The target is a bacterial TetR family transcriptional regulator.

Target sequence: MTDKPYHHGNLRTELIEAGIDILNTEGLKGFSLRKVAAKCGVSHTAPYSHFRDIDALIMAMSEHVTNQFVESLSLFETGKANEEDAVLIIGKAYINFFKEHPPYFQFLFYHSGININLDKEDSQDYPPFAIFQKTAFDMFEKKGYKRESFPERLASLWSVVHGIVALLTNPNIKYSGDWQKVFQNIIK

Starting nanobody, numbered sequentially rather than by an antibody scheme: QVQLQESGGGLVQPGGSLRLSCAASGRISRSDVSSWFRQAPGKEREFVAVALFKFNFTFYADSVQGRFTVSRDDAKNTVYLQMNSLKPEDTAVYYCAIRPPLIYSLDKAYWGQGTQVTVSS

Modelled complex:
């Protein structure tokens, strides 16, 4: 018996994960269902039982990452008195998500086509950022900041979190310390 | 519907340790949000710890950071709170709460009945 992974029950997810790795490594020009099938050790035709074409796979990859990202940012109720703790928790959860899934950062922000408009005062169209924005705005309101400053403050907070994730997910950047502690030191 | 039962509370001297268990009657997912809260007499319930085991993420209140650890045994369908270096101010009834992801209100969480922890000389 071969040492190949057992595929019954979760080939769809394996194709999605392989697709993310291949798209990140080879870009859109090098991306094909054939390569994804080969990486999973299945026939050229096996992906078509799950995805009608390459765009369907890319959409499934985006949904897969986004749904997990939303789950990782599930609001942690800490009590009324601690909106600052809520921002700390959600920022640490954001950093942790990409620490545990480094390929998801590159895929999501450089290949998936998500659209984020920081000038938009309403809920963001992209659900993980709607959660992040609401948490940040609740804290800004608690601190008594003027509402017109909220977009700049959100951009500042996101820059810290996103910048840390960009650093920690880059294999050319070495840091042996704790990025979540770095985040905590910046915002406290 | 899931029912939760805490156990492992008791009387302990300062500096001691206890491990609380939160056993679930129904299947709990690693995707569920597992939390611990505590309430001392005459005080509001306060946050202790939260875990998202699917994402290997934990967060602790400042008052317990470094002393308390949340863990899970999938086979026993049980979440644990290991409490070390206990102090008199840790005296409280401890509650576990478990909720599905994306359910942000604690009103919709499953709650245990609580277990008393008393830290005194």
């Amino acid at each position: 018996m071969t040492d190949k992974p057992y595929h019954h029950g979760n080939l769809r997810t394996e194709l999605i994960e392989a697709g993310i790795d291949i798209l990140n490594t080879e870009g859109l020009k090098g991306f094909s269902l054939r390569k994804v099938a080969a990486k999973c050790g299945v026939s050229h035709t096996a992906p078509y039982s799950h995805f009608r074409d390459i765009d369907a796979l890319i959409m499934a990859m985006s949904e897969h990452v986004t749904n997990q990202f939303v789950e990782s940012l599930s609001l942690f109720e800490t009590g009324k008195a601690n909106e600052e703790d809520a921002v700390l928790i959600i920022g640490k959860a954001y950093i942790n998500f990409f620490k545990e899934h480094p390929p998801y950062f590159q895929f999501l922000f450089y290949h998936s086509g998500i659209n984020i408009n920081l000038d938009k005062e309403d809920s963001q169209d992209y659900p993980p950022f709607a959660i992040f924005q609401k948490t940040a705005f609740d804290m800004f309101e608690k601190k008594g900041y003027k509402r017109e400053s909220f977009p700049e403050r959100l951009a500042s907070l996101w820059s810290v979190v996103h910048g840390i994730v960009a650093l920690l997910t880059n294999p050319n950047i070495k840091y042996s310390g704790d990025w979540q502690k770095v985040f905590q030191n910046i915002i406290k | 519907q899931v029912q939760l039962q805490e156990s492992g509370g008791g009387l302990v001297q300062p500096g001691g340790s206890l491990r609380l268990s939160c056993a679930a009657s129904g299947r709990i997912s690693r995707s569920d949000v597992s939390s611990w809260f505590r309430q001392a007499p005459g005080k509001e319930r306060e946050f202790v710890a939260v875990a998202l085991f699917k994402f290997n993420f934990t967060f602790y209140a400042d008052s317990v950071q470094g002393r308390f650890t949340v863990s899970r045994d999938d086979a026993k369908n049980t979440v644990y709170l290991q409490m070390n270096s206990l102090k008199p101010e840790d005296t409280a009834v401890y509650y576990c709460a478990i909720r599905p992801p994306l359910i942000y209100s604690l009103d919709k969480a499953y709650w245990g009945q609580g277990t008393q922890v008393t830290v005194s000389s």

All structures and binding outcomes here are computed predictions, and none has been measured in an experiment.

## Trial 1

F55→Q/N56→H, made on the starting design, sends predicted binding sharply downward. In the binder's CDR2, F55 lies against target residues Q68, E71, S72 and F97. Glutamine hydrogen-bonds to E71 but gives up the packing on Q68 and F97, while H56 rests on the target's E100. Losing the ring is a plausible cause, though the two swaps cannot be separated. The starting design remains the current lead.

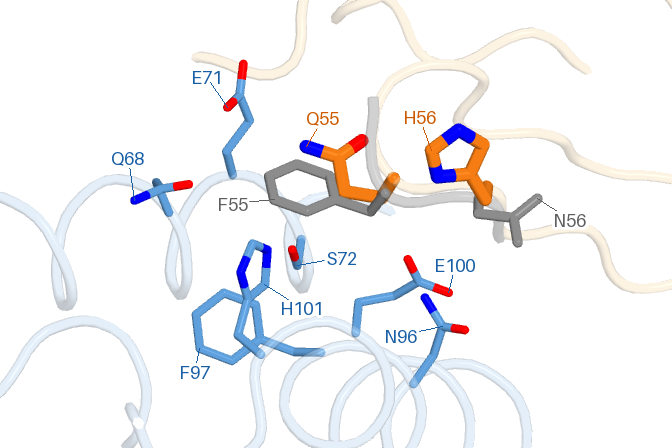
F55→Q/N56→H near target Q68, E71, S72, F97 and E100, with old side chains in gray, new ones in orange and target residues in blue. Each close-up shows one of several predicted models, with close polar atoms joined by dashes; only those that persist from model to model count as bonds in the text.

## Trial 2

If S31→R/F55→W/F57→Y is introduced, predicted binding is severely impaired. Binder S31, in CDR1, only grazes the target's E71, whereas F57, in CDR2, fits against target I89, K92, A93 and N96. The variant has no reliable placement, so its contacts cannot be read. All three swaps add bulk, and crowding is one possible explanation.

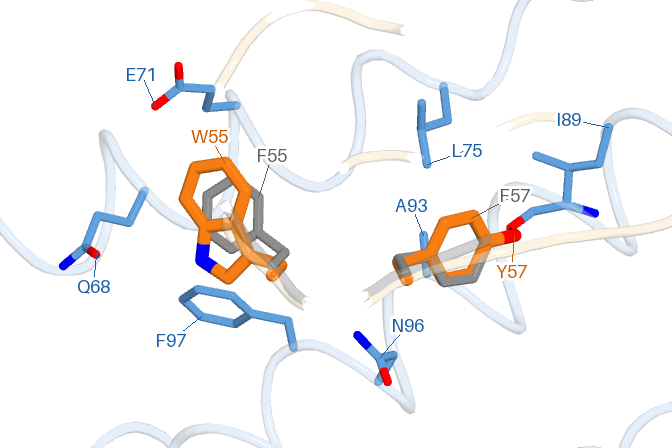
F55→W/F57→Y with target Q68, E71, I89, A93, N96 and F97.

## Trial 3

The F55→Q/F59→M variant is set against the current lead, and its predicted binding is far inferior. Binder F59, also in CDR2, ordinarily covers target L88, I89 and K92. With two rigid rings exchanged for flexible chains, the model cannot settle on a binding position, which suggests that one or both rings help seat the loop.

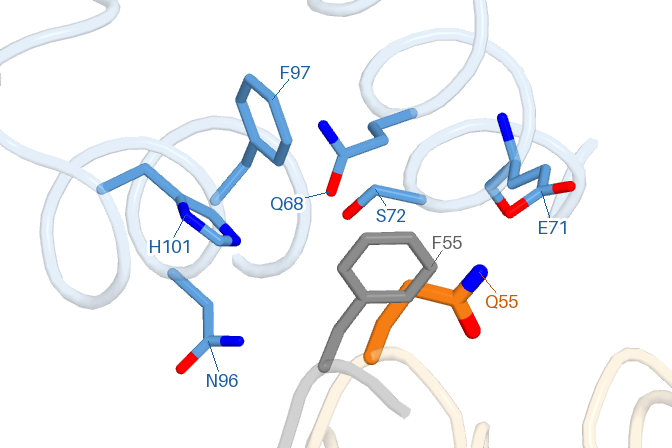
F55→Q with target Q68, E71, S72, N96 and F97.

## Trial 4

Prediction places V33→I/F59→W far below the current lead. Binder I33, in CDR1, presses on target S74, which valine only brushed. W59 keeps the phenylalanine's partners, target L88, I89 and K92, and binder F55 additionally reaches target H101. The contacts do not explain the loss.

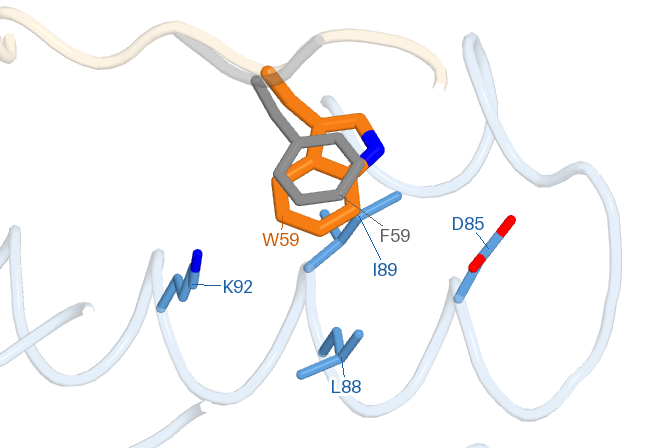
F59→W with target D85, L88, I89 and K92.

## Trial 5

L52→Q/F55→Y moves predicted binding upward. In CDR2, binder L52 rested on target S72; glutamine instead hydrogen-bonds to the backbone of target E71 and lies against L75. Y55 preserves the ring's packing, extends it to target H101, and adds hydrogen bonds to E71 and the backbone of Q68.

Tyrosine seems suited to this partly polar helical surface because it supplies a hydroxyl without surrendering the ring. Either swap could account for the gain, and both are carried into the new current lead.

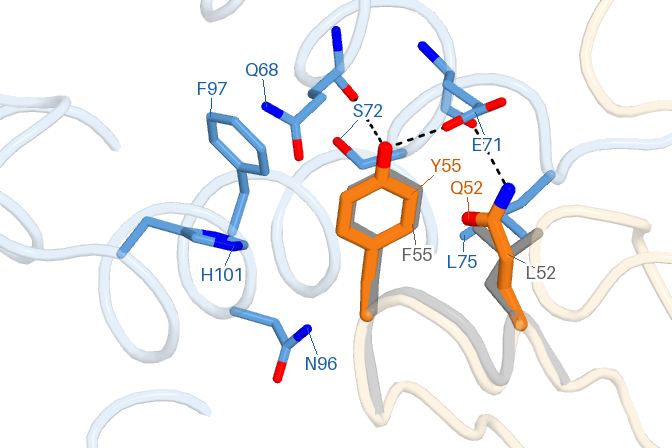
F55→Y/L52→Q with target Q68, E71, S72, L75, F97 and H101.

## Trial 6

With N56→D/R99→F/P101→V introduced, the predicted verdict is impairment. Binder D56 brings a negative charge close to the target's E100, where asparagine was neutral. In CDR3, F99 leans on target T78 but lacks arginine's hydrogen bonds to the backbone of S74 and L75. V101 still meets target E71, without the backbone bond to S74. Repulsion and lost hydrogen bonds may both contribute.

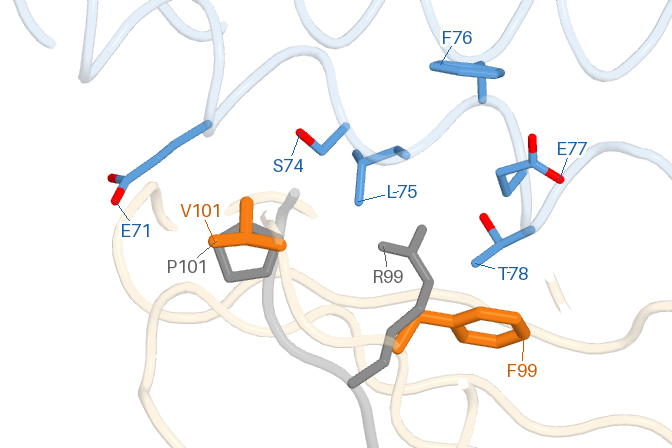
R99→F/P101→V with target E71, S74, L75 and T78.

## Trial 7

Set against the current lead, K54→Y/P101→R/Y104→I is predicted to bind far more weakly. Binder K54, in CDR2, forms a salt bridge with target E71, whereas tyrosine merely skims Q68. R101 makes its own bridge to E71, but I104, in CDR3, loses the tyrosine's hydrogen bond and packing with target S74. The replacement salt bridge apparently cannot offset the other changes.

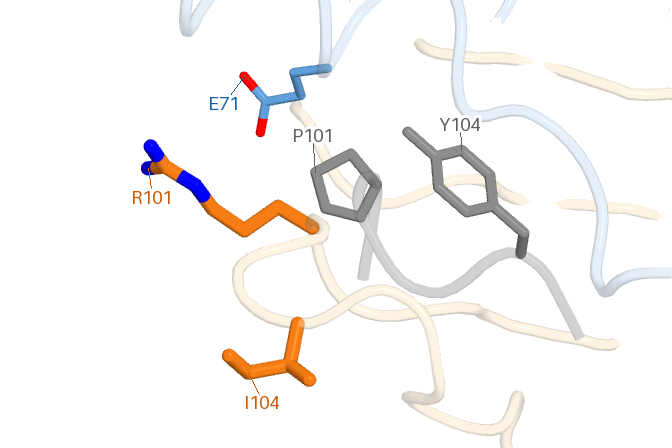
Y104→I/P101→R with target E71, the old binder laid onto the new pose.

## Trial 8

Modelled binding puts Y55→F/L102→G below the current lead. Binder F55 lacks the hydroxyl's bonds to target Q68 and E71. L102, in CDR3, had little contact to lose, yet binder R99 and P101 both drop hydrogen bonds to target S74. Glycine may loosen the loop, affecting neighbors that do touch the target.

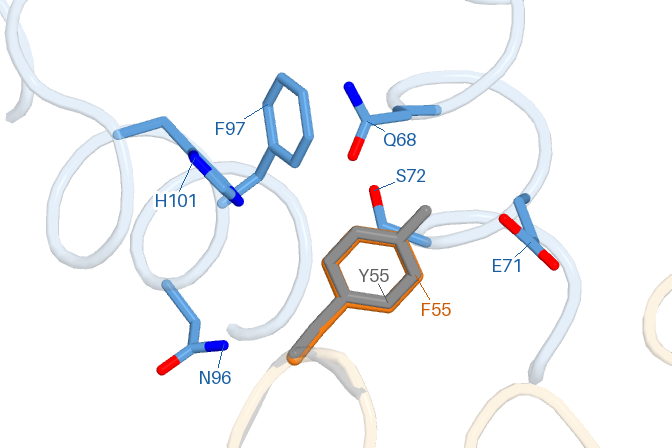
Y55→F with target Q68, E71, F97 and H101.

## Trial 9

For Y55→F/Y104→F/L106→P, predicted binding is about unchanged. The binder loses hydrogen bonds to target Q68, E71 and S74, and P106, in CDR3, makes less contact with target E77 than leucine did. Meanwhile, binder F37, R99 and I103 gain packing on target K80, E77 and V70, respectively. These gains may compensate, so the hydroxyl at 55 does not appear indispensable. The current lead stays.

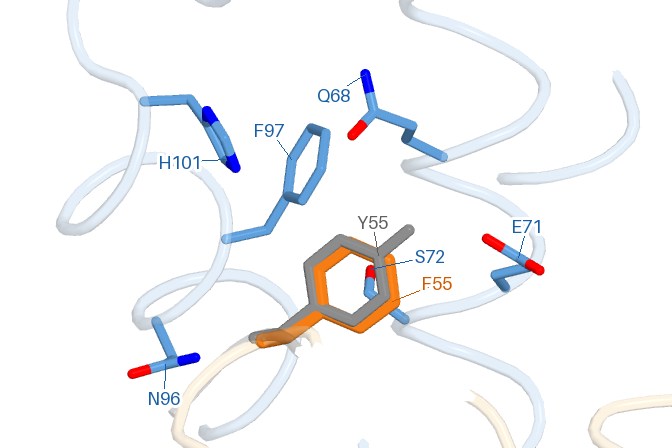
Y55→F with target Q68, E71, S72 and N96.

## Trial 10

If N56→D/F59→V is introduced, a large impairment of binding is expected. Binder D56 again faces the like charge of target E100. The short V59 reaches only target I89, leaving L88 and K92, and binder Y104 stops packing on target S74. Both repulsion and reduced hydrophobic coverage are credible causes.

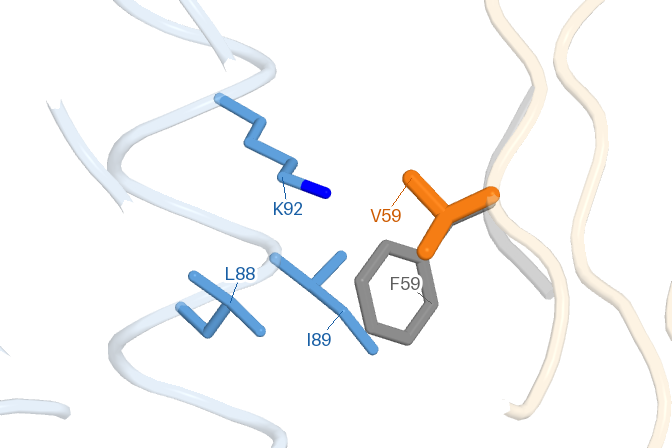
F59→V with target L88, I89 and K92.

## Trial 11

Compared with the current lead, the R99→I/I103→T/D107→Q variant shows superior predicted binding. Binder I99 trades arginine's hydrogen bonds for hydrophobic packing on target F76. Position 103 has no stable contact before or after. D107 had none either, but Q107 lies against target S74, hydrogen-bonds to its backbone, and pairs backbone to backbone with T78. Binder L106 also gains T78, and the backbone of A109 bonds to target E77, although Y104 no longer packs on S74.

An exposed target loop offers backbone groups to bond with, and a neutral amide may approach them more easily than aspartate can beside the acidic E77. No swap is tested alone, and all three enter the current lead.

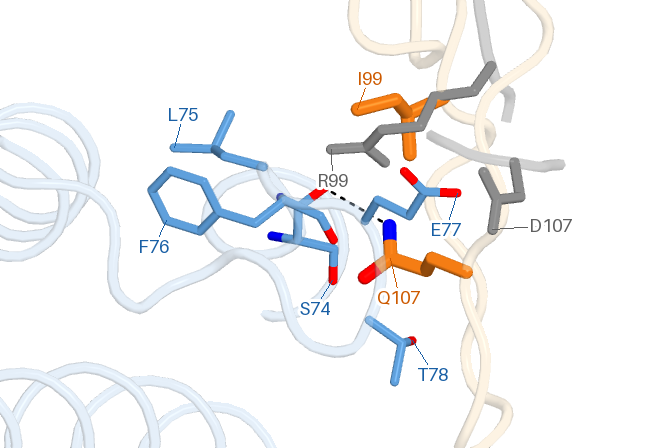
R99→I/D107→Q with target S74, L75, F76, E77 and T78.

## Trial 12

F57→I/I99→Y/T103→V falls far below the current lead in predicted binding. Binder F57 spans target L75, I89, K92, A93 and N96, and I99 meets F76. No dependable arrangement emerges for the variant. Isoleucine may be a poor substitute for the broad ring at 57, or tyrosine may fit badly at 99.

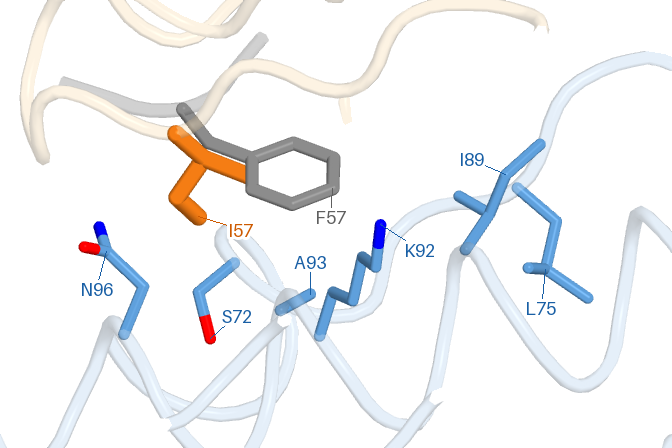
F57→I with target L75, I89, K92, A93 and N96.

## Trial 13

With Y55→F/I99→V, predicted binding goes downward. The hydroxyl bonds at binder position 55 disappear, and the shorter V99 touches target E77 instead of F76. Binder L106 loses target T78, and Q107 loses S74. Removing a single methyl group may therefore unsettle CDR3, though the swap at 55 could share responsibility.

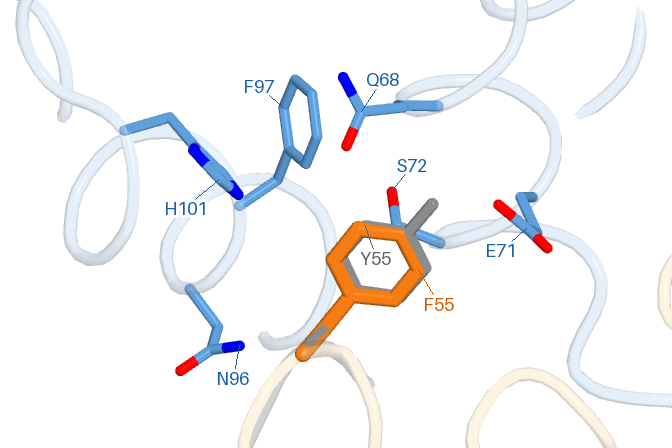
Y55→F with target Q68, E71, N96 and F97.

## Trial 14

Introducing Q52→L/Q107→D/K108→Y is predicted to impair binding. Binder L52 contacts target S72 and L75 but cannot make glutamine's hydrogen bond to the E71 backbone. D107 lets go of target S74 and T78, and Y108, in CDR3, forfeits lysine's salt bridge with E77. The binder shifts position, and the new contacts it finds elsewhere seem insufficient.

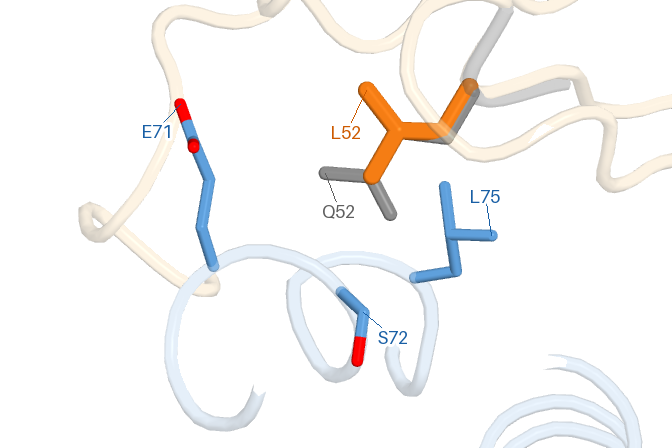
Q52→L with target E71, S72 and L75.

## Trial 15

The Y55→M/N56→R/A109→K variant is predicted to be far inferior to the current lead. It removes the binder's ring at 55 and places long, positive side chains near target E100 and E77. Those charges look complementary, yet the model finds no convincing complex. The result fits a need for a ring at 55 without proving it.

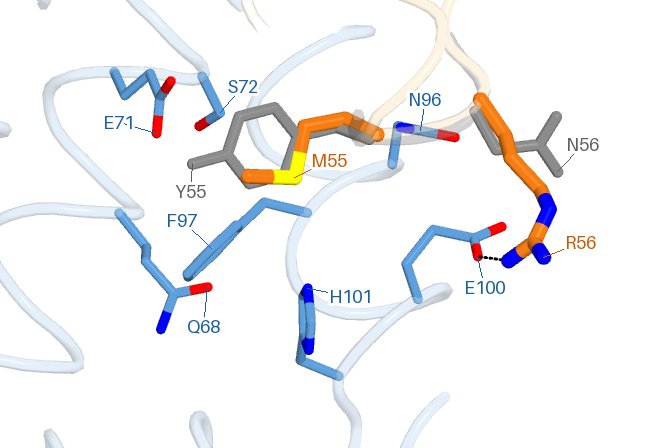
Y55→M/N56→R with target Q68, E71, F97 and E100.

## Trial 16

Prediction ranks Q52→L/Q107→D far below the current lead. The binder loses the glutamines' hydrogen bonds to target E71, S74 and T78, shifts position, and drops the bond from A109 to target E77. At least one of the glutamines evidently matters.

This variant differs from that of trial 14 only in retaining binder K108, and its loss is larger. Tyrosine at 108 thus seems to soften the damage in this background, for reasons the contacts leave unclear.

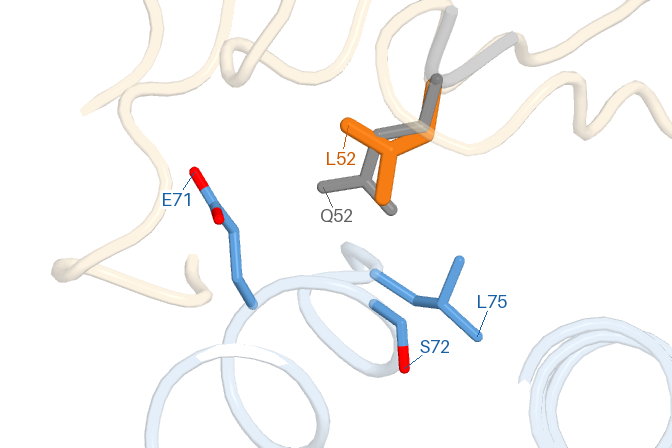
Q52→L with target E71, S72 and L75.

## Trial 17

P100→R/L102→V shifts predicted binding upward. Neither new CDR3 side chain holds a stable contact with the target, and the old ones offered almost none. However, binder Q107 gains a hydrogen bond to the backbone of target F76, while P101 leaves target E71. The benefit is probably indirect, through the shape of the loop. Both swaps join the current lead.

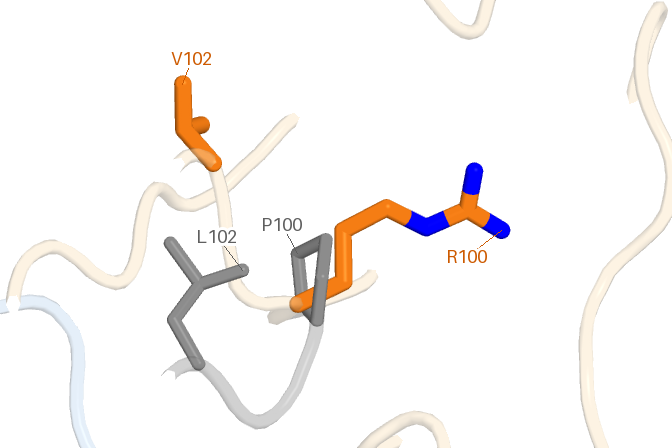
L102→V/P100→R, with the old binder laid onto the new pose and no target residue close enough to be drawn.

## What the target wants

The best design is the one from trial 17, which carries L52→Q/F55→Y/R99→I/P100→R/L102→V/I103→T/D107→Q. It is predicted to bind far better than the starting design, through a confidently modelled interface.

Final sequence: QVQLQESGGGLVQPGGSLRLSCAASGRISRSDVSSWFRQAPGKEREFVAVAQFKYNFTFYADSVQGRFTVSRDDAKNTVYLQMNSLKPEDTAVYYCAIIRPVTYSLQKAYWGQGTQVTVSS

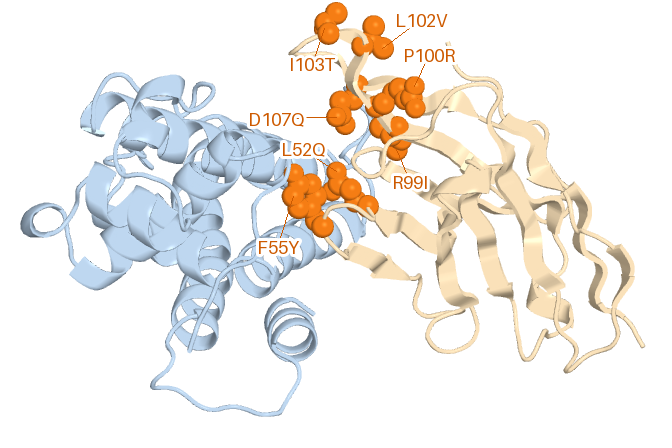
The whole final complex, with the target in pale blue, the binder in pale orange and side chains that differ from the start as orange spheres.

On the target's helices, the predictions favor aromatic rings from CDR2: tyrosine at binder position 55 against target Q68, E71, S72 and F97, and phenylalanines at 57 and 59 over the surface around I89 and K92. Polar contacts border these rings. Binder Q52 bonds to the backbone of target E71, K54 pairs with its charge, and framework D62 pairs with target K188.

Along the target loop from S74 to T78, the predictions favor isoleucine at binder position 99 against target F76, and glutamine at 107 to hydrogen-bond with the exposed backbone. Binder L106 and A109 support them at target T78 and E77.

The predictions disfavor variants that replace the CDR2 rings with nonaromatic side chains, enlarge 55 or 59 to tryptophan, put aspartate at 56 beside target E100, or remove both glutamines. Because every trial combines swaps, these preferences are firmer for the combinations than for any single residue.